The nanobody covered a largely hydrophobic stretch of strand on ThiS, a sulfur carrier protein from Verrucomicrobiota, along with the adjoining loops, a short helix and the C-terminal tail. Every structure and every effect on binding described here was predicted by computation, not measured.

Target sequence: MSIQLNGKPHPLTAPITLSALLESLGLGGKPVVAELNGQPVLPRNFPSSQIQPGDSLEIITLAAGG

Starting nanobody: EVQLQASGGGLVQAGGSLRLSCAASRSTFPILYMGWYRQAPGKQRELVASIIGDDNLEYPDSVKGRFAISRDNAENTVYLQMNSLKPEDTAVYYCNTVIGGLRLFWGQGTQVTVSS

Structure prediction before any mutation:
Amino acid sequence: MSIQLNGKPHPLTAPITLSALLESLGLGGKPVVAELNGQPVLPRNFPSSQIQPGDSLEIITLAAGG
Amino acid sequence: EVQLQASGGGLVQAGGSLRLSCAASRSTFPILYMGWYRQAPGKQRELVASIIGDDNLEYPDSVKGRFAISRDNAENTVYLQMNSLKPEDTAVYYCNTVIGGLRLFWGQGTQVTVSS
């Protein structure tokens, strides 16, 4: 079971929040712009946005010079 | 494509203030992120302020409390208020944006020079 993360398979065995996923990627506390299934998710909503198997997630980090 | 126009740079005395502006041209997609960066000669470009949406603000410690980013959604413009300027703030300042579809665009820079 997986999601598409930036166009590549990423294992996901159970639903988690976007904030939890970002923590697991080492991106907690970093400026992250995200689109879940083509829809923007603002950082205020990361803790309440659930990621499930089959989802498509695009993210970009902008902490250092682009 | 989004074109960004940064302006407001110049020469200022230490302790002084400047306000930079960055206007985004024609955007059919929502603007998700706007940021300010600076690059001094011989140094890497560094983030000095960012805003995601309307309310997620970030500043490095070197400028925190002195710089403030703000956004005018009606004008598609972001501002950088720079107070208590120091000679080490001398750099070319750049803005960037991320729009829907997560496409990143950079503007041309504006020179800020802080004299002692």

Residues are numbered sequentially along each chain, not by an antibody scheme. Each round mutated the working design, the best so far, and was compared with it.

Round 1 introduced I52->Y/D55->I/L102->H. In the binder's CDR2, I52 had rested on target P31, V32, V33 and P43, while D55 formed a salt bridge with target R44. L102, in CDR3, had lain across target V33, E35, E58, I59 and I60. Predicted binding was far weaker, and the model could not place the nanobody reliably. Crowding, the lost charge pair or a polar ring on a hydrophobic patch could each have been responsible.

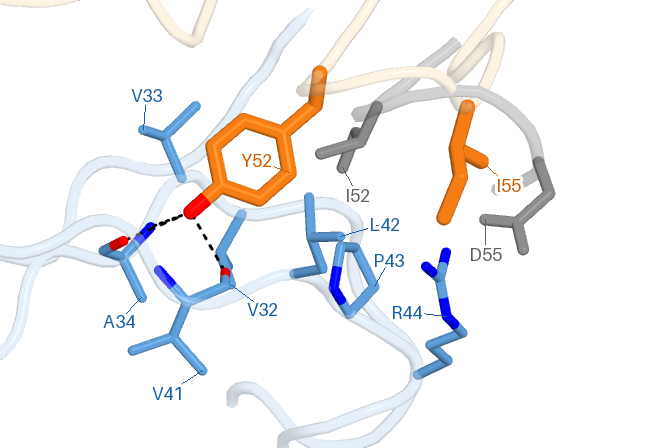
I52->Y and D55->I near target V32, V33, P43 and R44, with old side chains gray, new ones orange and target residues blue. Throughout, dashed lines are the polar contacts of just the one model drawn; some don't hold up in repeat predictions, and the text doesn't count them.

Round 2 made L102->Y alone, replacing the leucine that spanned the target's strands. The variant underperformed badly in silico and had no dependable binding pose. The site probably suited a compact, branched side chain better than a long, flat ring.

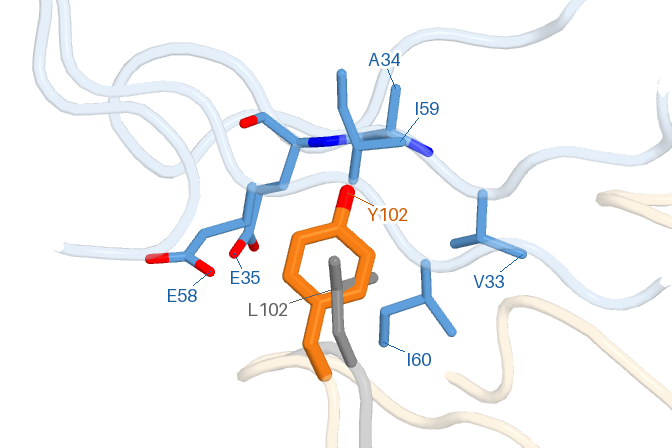
L102->Y beside target V33, E35, E58, I59 and I60.

Round 3 combined I52->V/N56->P/G100->Y. Binder I52 had covered target P31 through V33 and shared P43 with binder N56, while G100 only grazed target E35. By the model, this variant was much less likely to bind. Y100 hydrogen-bonded to the backbone of target G38 and leaned on P40, but V52 kept only P43, and P56 had no lasting contact. Proline may have distorted CDR2, although the mutations were not separated.

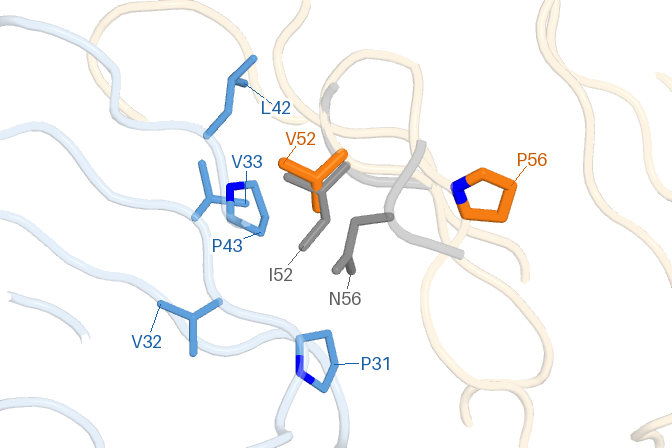
I52->V and N56->P near target P31, V32, V33 and P43.

In round 4, D55->Y replaced the salt-bridge partner of target R44. Predicted binding was weaker. The tyrosine lay against R44 and hydrogen-bonded to it, while binder I52 lost target V33. A neutral ring apparently could not make up for the negative charge.

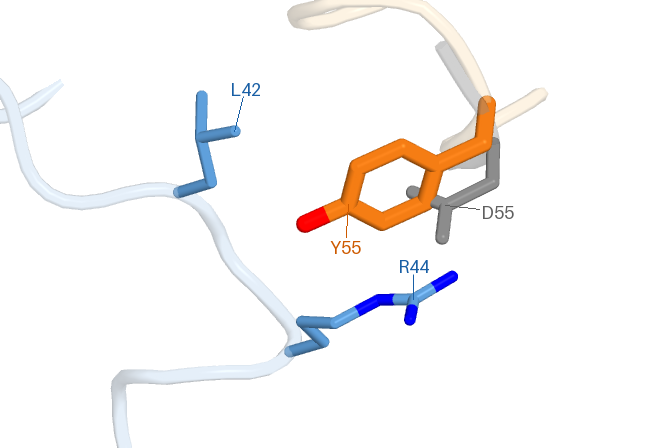
D55->Y beside target L42 and R44.

Round 5 tried L32->F/V98->T/G101->S. Binder L32, in CDR1, had touched target V33 and P40, V98 had met target L62, and the backbone of G101 had hydrogen-bonded to target E35. The variant was predicted to bind much more weakly. F32 additionally reached target L42, but T98 left L62 and merely brushed I60, and S101 lacked the hydrogen bond. Those CDR3 losses may have outweighed the added contact.

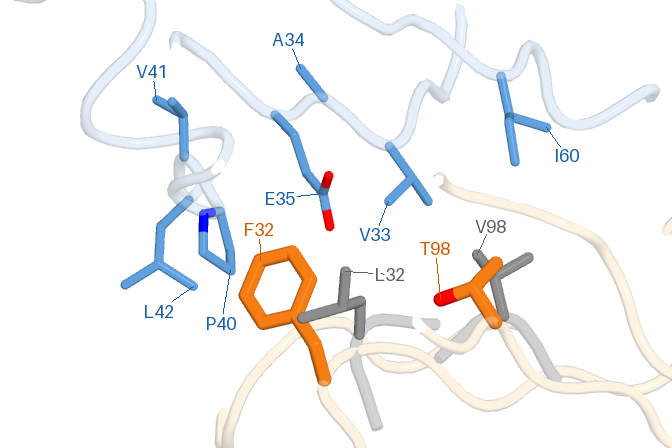
L32->F and V98->T with target V33, P40, L42 and I60.

Round 6 placed aromatic rings through L32->Y/N56->Y/L102->F, where the old residues had met target V33 and P40, target P43 and the target's strands, respectively. It fell far behind in silico, with no trustworthy pose. F102 echoed round 2, though any of the rings might have been too bulky.

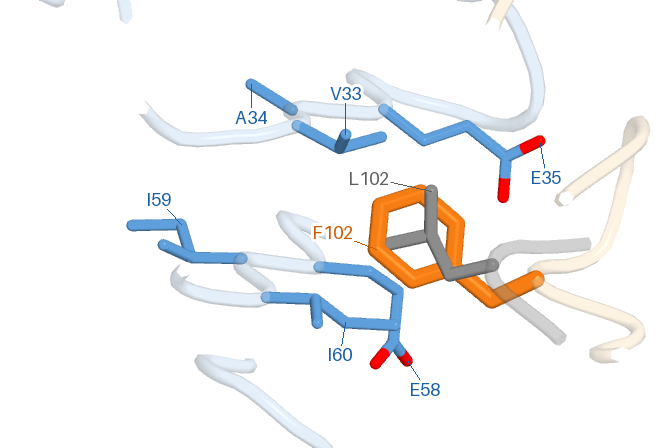
L102->F against target V33, E35, I59 and I60.

Round 7 made S50->T/D55->A/L102->F. Binder S50 had skimmed target P31, D55 had paired with target R44, and L102 had sat on the strands. Predicted binding was again far weaker, and the nanobody's position was uncertain. Removing the charge and replacing the leucine were both plausible causes, given the earlier single mutations.

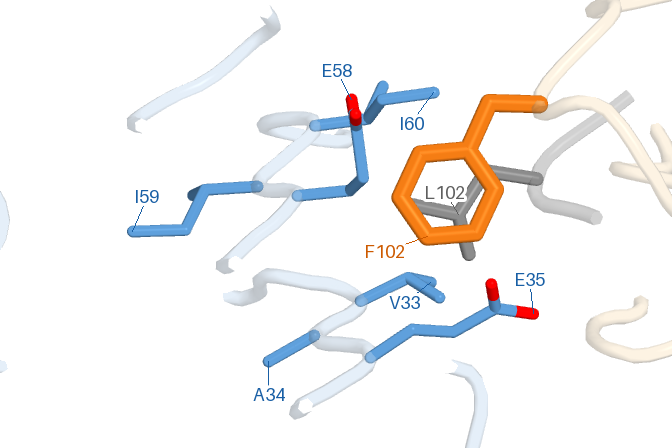
L102->F with target V33, A34, E58 and I60.

Round 8 brought N56->S/I99->V/L104->E. Binder N56 had touched target P43, I99 had no regular partner, and L104 lay lightly on target L62. The variant underperformed in silico. S56 kept P43, but neither V99 nor E104 engaged the target. Although binder I52 now reached target L62, V98 lost it, and framework Y37 lost its hydrogen bond to that residue's backbone. A carboxylate near the leucine may have unsettled this region.

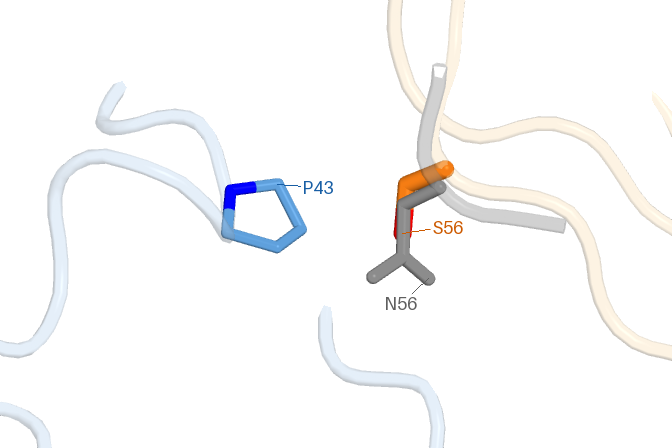
N56->S beside target P43.

Round 9 isolated V98->T, at the valine resting on target L62. The model rated it far less likely to bind. T98 again made only slight contact with target I60, and binder L47 lost target A63, though some neighbors gained contacts. Because threonine and valine are nearly the same size, the likely problem was a hydroxyl in a nonpolar setting. This mutation could by itself have explained round 5.

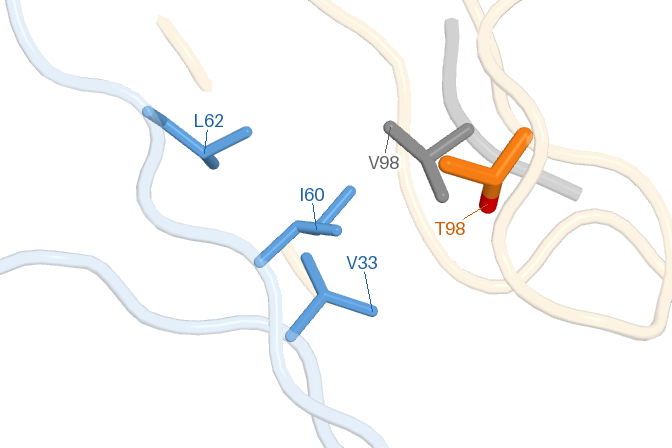
V98->T near target V33, I60 and L62.

Round 10 tested E58->T in the binder's CDR2, where the glutamate had just reached target G29. Predicted binding was stronger, and the variant became the working design. T58 made light contact with target P31. That small shift explained little, but a short, uncharged side chain may have sat more comfortably beside the proline.

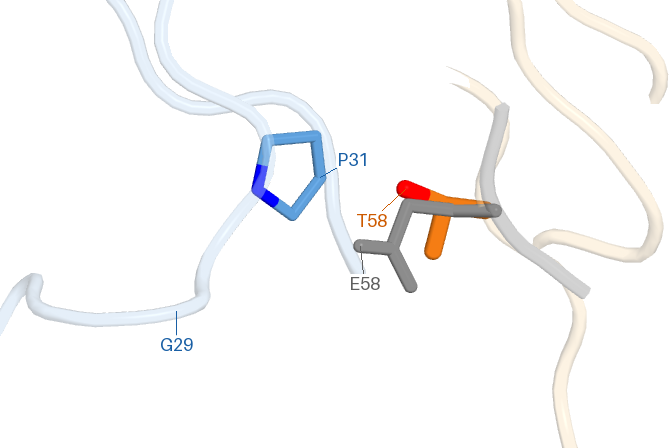
Binder E58->T near target G29 and P31.

Round 11 applied M34->W/T58->E/L104->F. Binder M34 had no persistent target contact, T58 grazed target P31, and L104 now rested on target L62. The variant was predicted to bind far more weakly and could not be placed with confidence. It undid the previous gain, and phenylalanine may also have crowded L62.

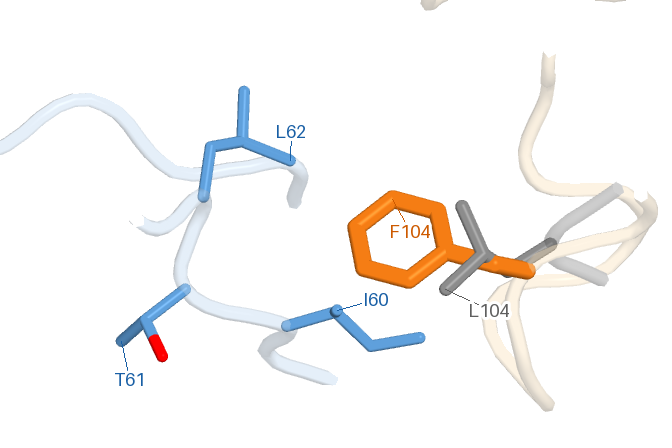
L104->F beside target I60, T61 and L62.

Round 12 made M34->W/G100->R/G101->R. Binder M34 had not engaged the target, G100 had brushed target E35, and G101 had bonded to E35 through its backbone. The variant outperformed the working design in silico and replaced it. R100 formed a salt bridge with target E35, hydrogen-bonded to the G38 backbone and lay against P40. R101 kept the backbone bond, and W34 remained out of contact. The new charge pair offered a likely reason, though it was not tested alone.

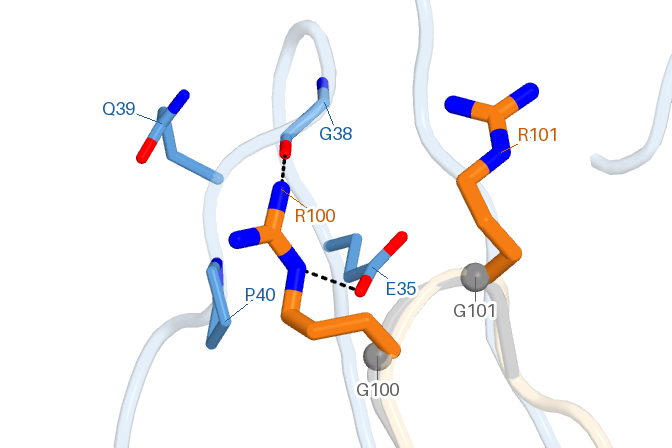
G100->R and G101->R with target E35, G38 and P40.

Round 13 introduced D54->E/T58->E/L102->G. Binder D54 had no stable partner, T58 now sat against target P31, and L102 still spanned the strands. Predicted binding dropped sharply, and the nanobody shifted. Neither new glutamate held the target, and G102 scarcely reached target I60. Binder L32 left target V33 and P40, and Y37 lost its hydrogen bond. Removing the leucine probably took away an anchor, with the reversal at binder position 58 perhaps adding to the cost.

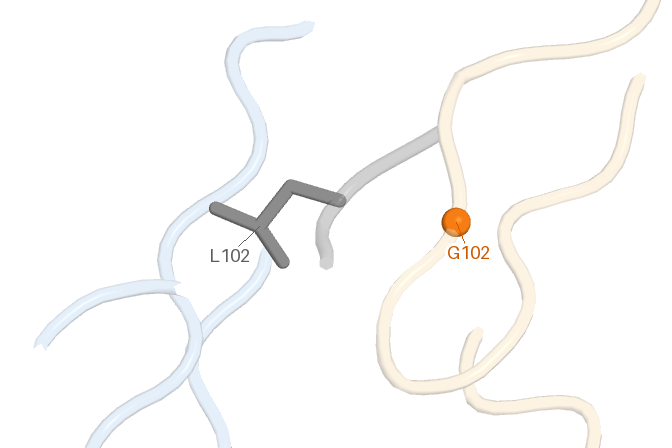
L102->G, with the old binder laid onto the new pose and no target residue close enough to be drawn.

Round 14 made R101->G, at the residue whose backbone bonded to target E35. Predicted binding was essentially unchanged, and the working design kept R101. Glycine preserved the bond, although binder L102 lost target I60. The gain in round 12 therefore seemed to come from R100, W34 or both.

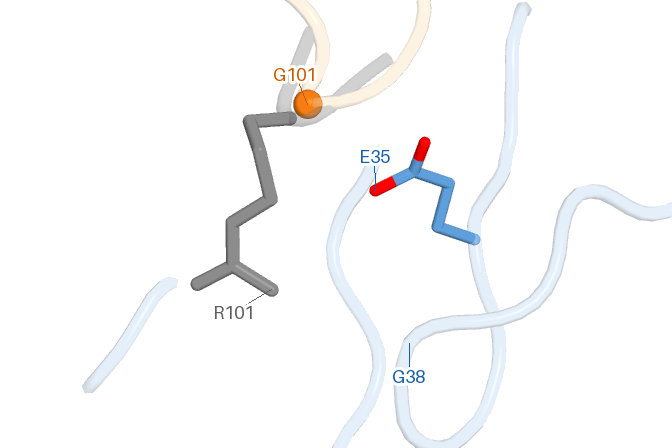
R101->G near target E35 and G38.

Round 15 tried Y33->R/G53->T/R101->N. Binder Y33 had lain on target V33 and L62, G53 had skirted target L42, and R101 had supplied the backbone bond to E35. By the model, binding became much less likely, and no reliable pose emerged. A charge between hydrophobic residues was one suspect, and lost glycine flexibility another.

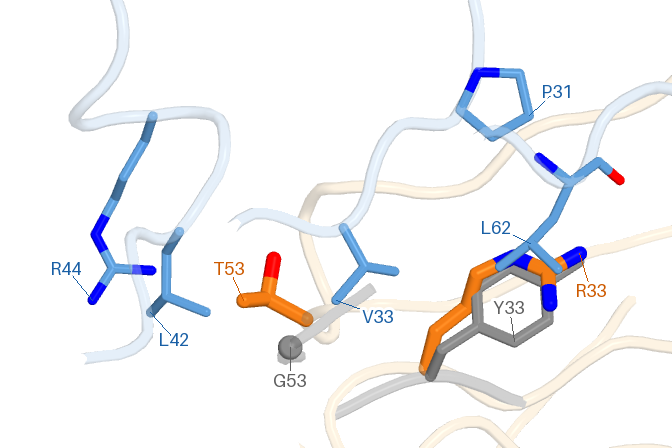
Y33->R and G53->T near target V33, L42 and L62, with the variant laid onto the earlier design's pose.

Round 16 combined L32->R/I52->F/R101->K. Binder L32 had met target V33 and P40, I52 had covered target P31 through V33 and P43, and R101 had bonded to E35. The variant underperformed heavily in silico, leaving its placement unresolved. Lysine was a conservative change, so the charge at binder position 32 or the ring at 52 seemed the likelier cause.

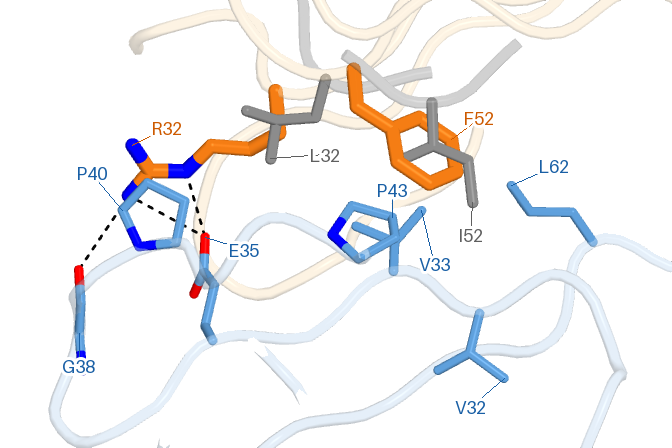
I52->F and L32->R near target V32, V33, P40 and P43.

Round 17 made F29->S/I52->V/L57->I. Of these binder residues, only I52 had steadily touched the target, at P31, V32, V33 and P43. The variant was predicted to bind more tightly and was carried forward. V52 kept all but V33, while S29 and I57 made no sustained contact. The contacts did not explain the gain, but they suggested that valine's poor showing in round 3 had depended on the accompanying mutations.

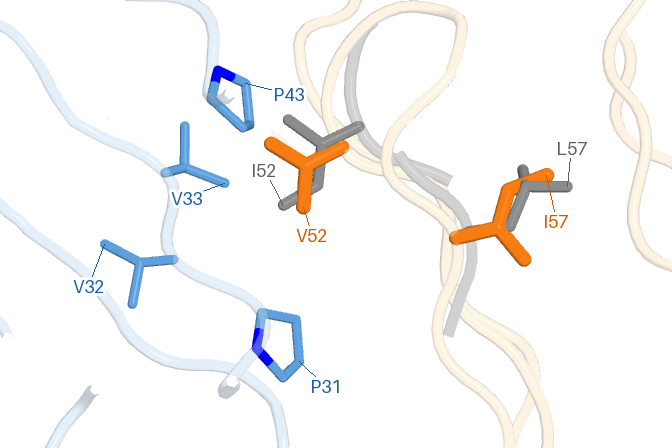
I52->V and L57->I with target P31, V32, V33 and P43.

In round 18, Y33->E replaced the ring lying on target V33 and L62. Predicted binding was far weaker, and the model found no convincing pose. As with arginine earlier, a charged group was probably a poor substitute for an aromatic surface on this hydrophobic patch.

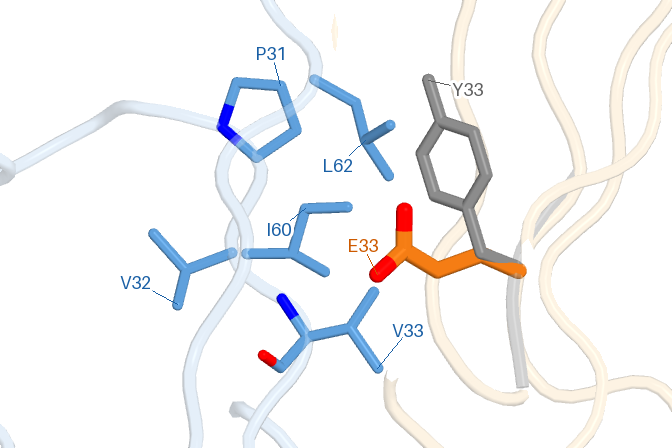
Y33->E near target V33, I60 and L62, with the variant laid onto the earlier design's pose.

The best design overall came from round 17 and carried F29->S/M34->W/I52->V/L57->I/E58->T/G100->R/G101->R. It far outperformed the starting nanobody in silico, and its interface was predicted with confidence.

Final nanobody: EVQLQASGGGLVQAGGSLRLSCAASRSTSPILYWGWYRQAPGKQRELVASIVGDDNITYPDSVKGRFAISRDNAENTVYLQMNSLKPEDTAVYYCNTVIRRLRLFWGQGTQVTVSS

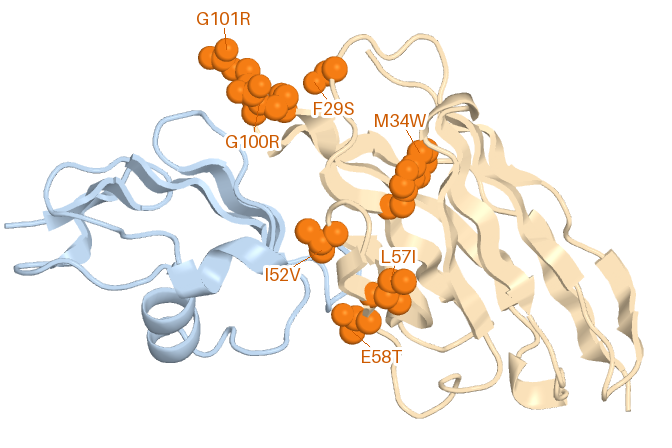
The final complex, with the target pale blue, the binder pale orange and side chains that differ from the start shown as orange spheres.

Against ThiS, the predictions favored a closely fitted hydrophobic center: binder L102 across the target's strands, V98 on target L62, and Y33 on target V33 and L62. Beside these, the best design kept aliphatic residues at binder positions 32, 52 and 104. Its framework held the target's tail, with Y37 and R45 hydrogen-bonding to the backbone of target L62 and G65, and L47 and W106 resting on target A63 and G65.

At the rim, the predictions favored complementary charges, with aspartate at binder position 55 facing target R44 and, less certainly, arginine at 100 facing target E35. Binder position 101 bonded through its backbone and accepted either glycine or arginine, while threonine was preferred to glutamate at binder position 58. The predictions argued against a hydroxyl at binder position 98, a charge at 33, a ring or glycine at 102 and loss of the charge at 55. Aromatic rings at binder positions 32 and 52 also appeared only in variants with much weaker predicted binding, though always alongside other mutations.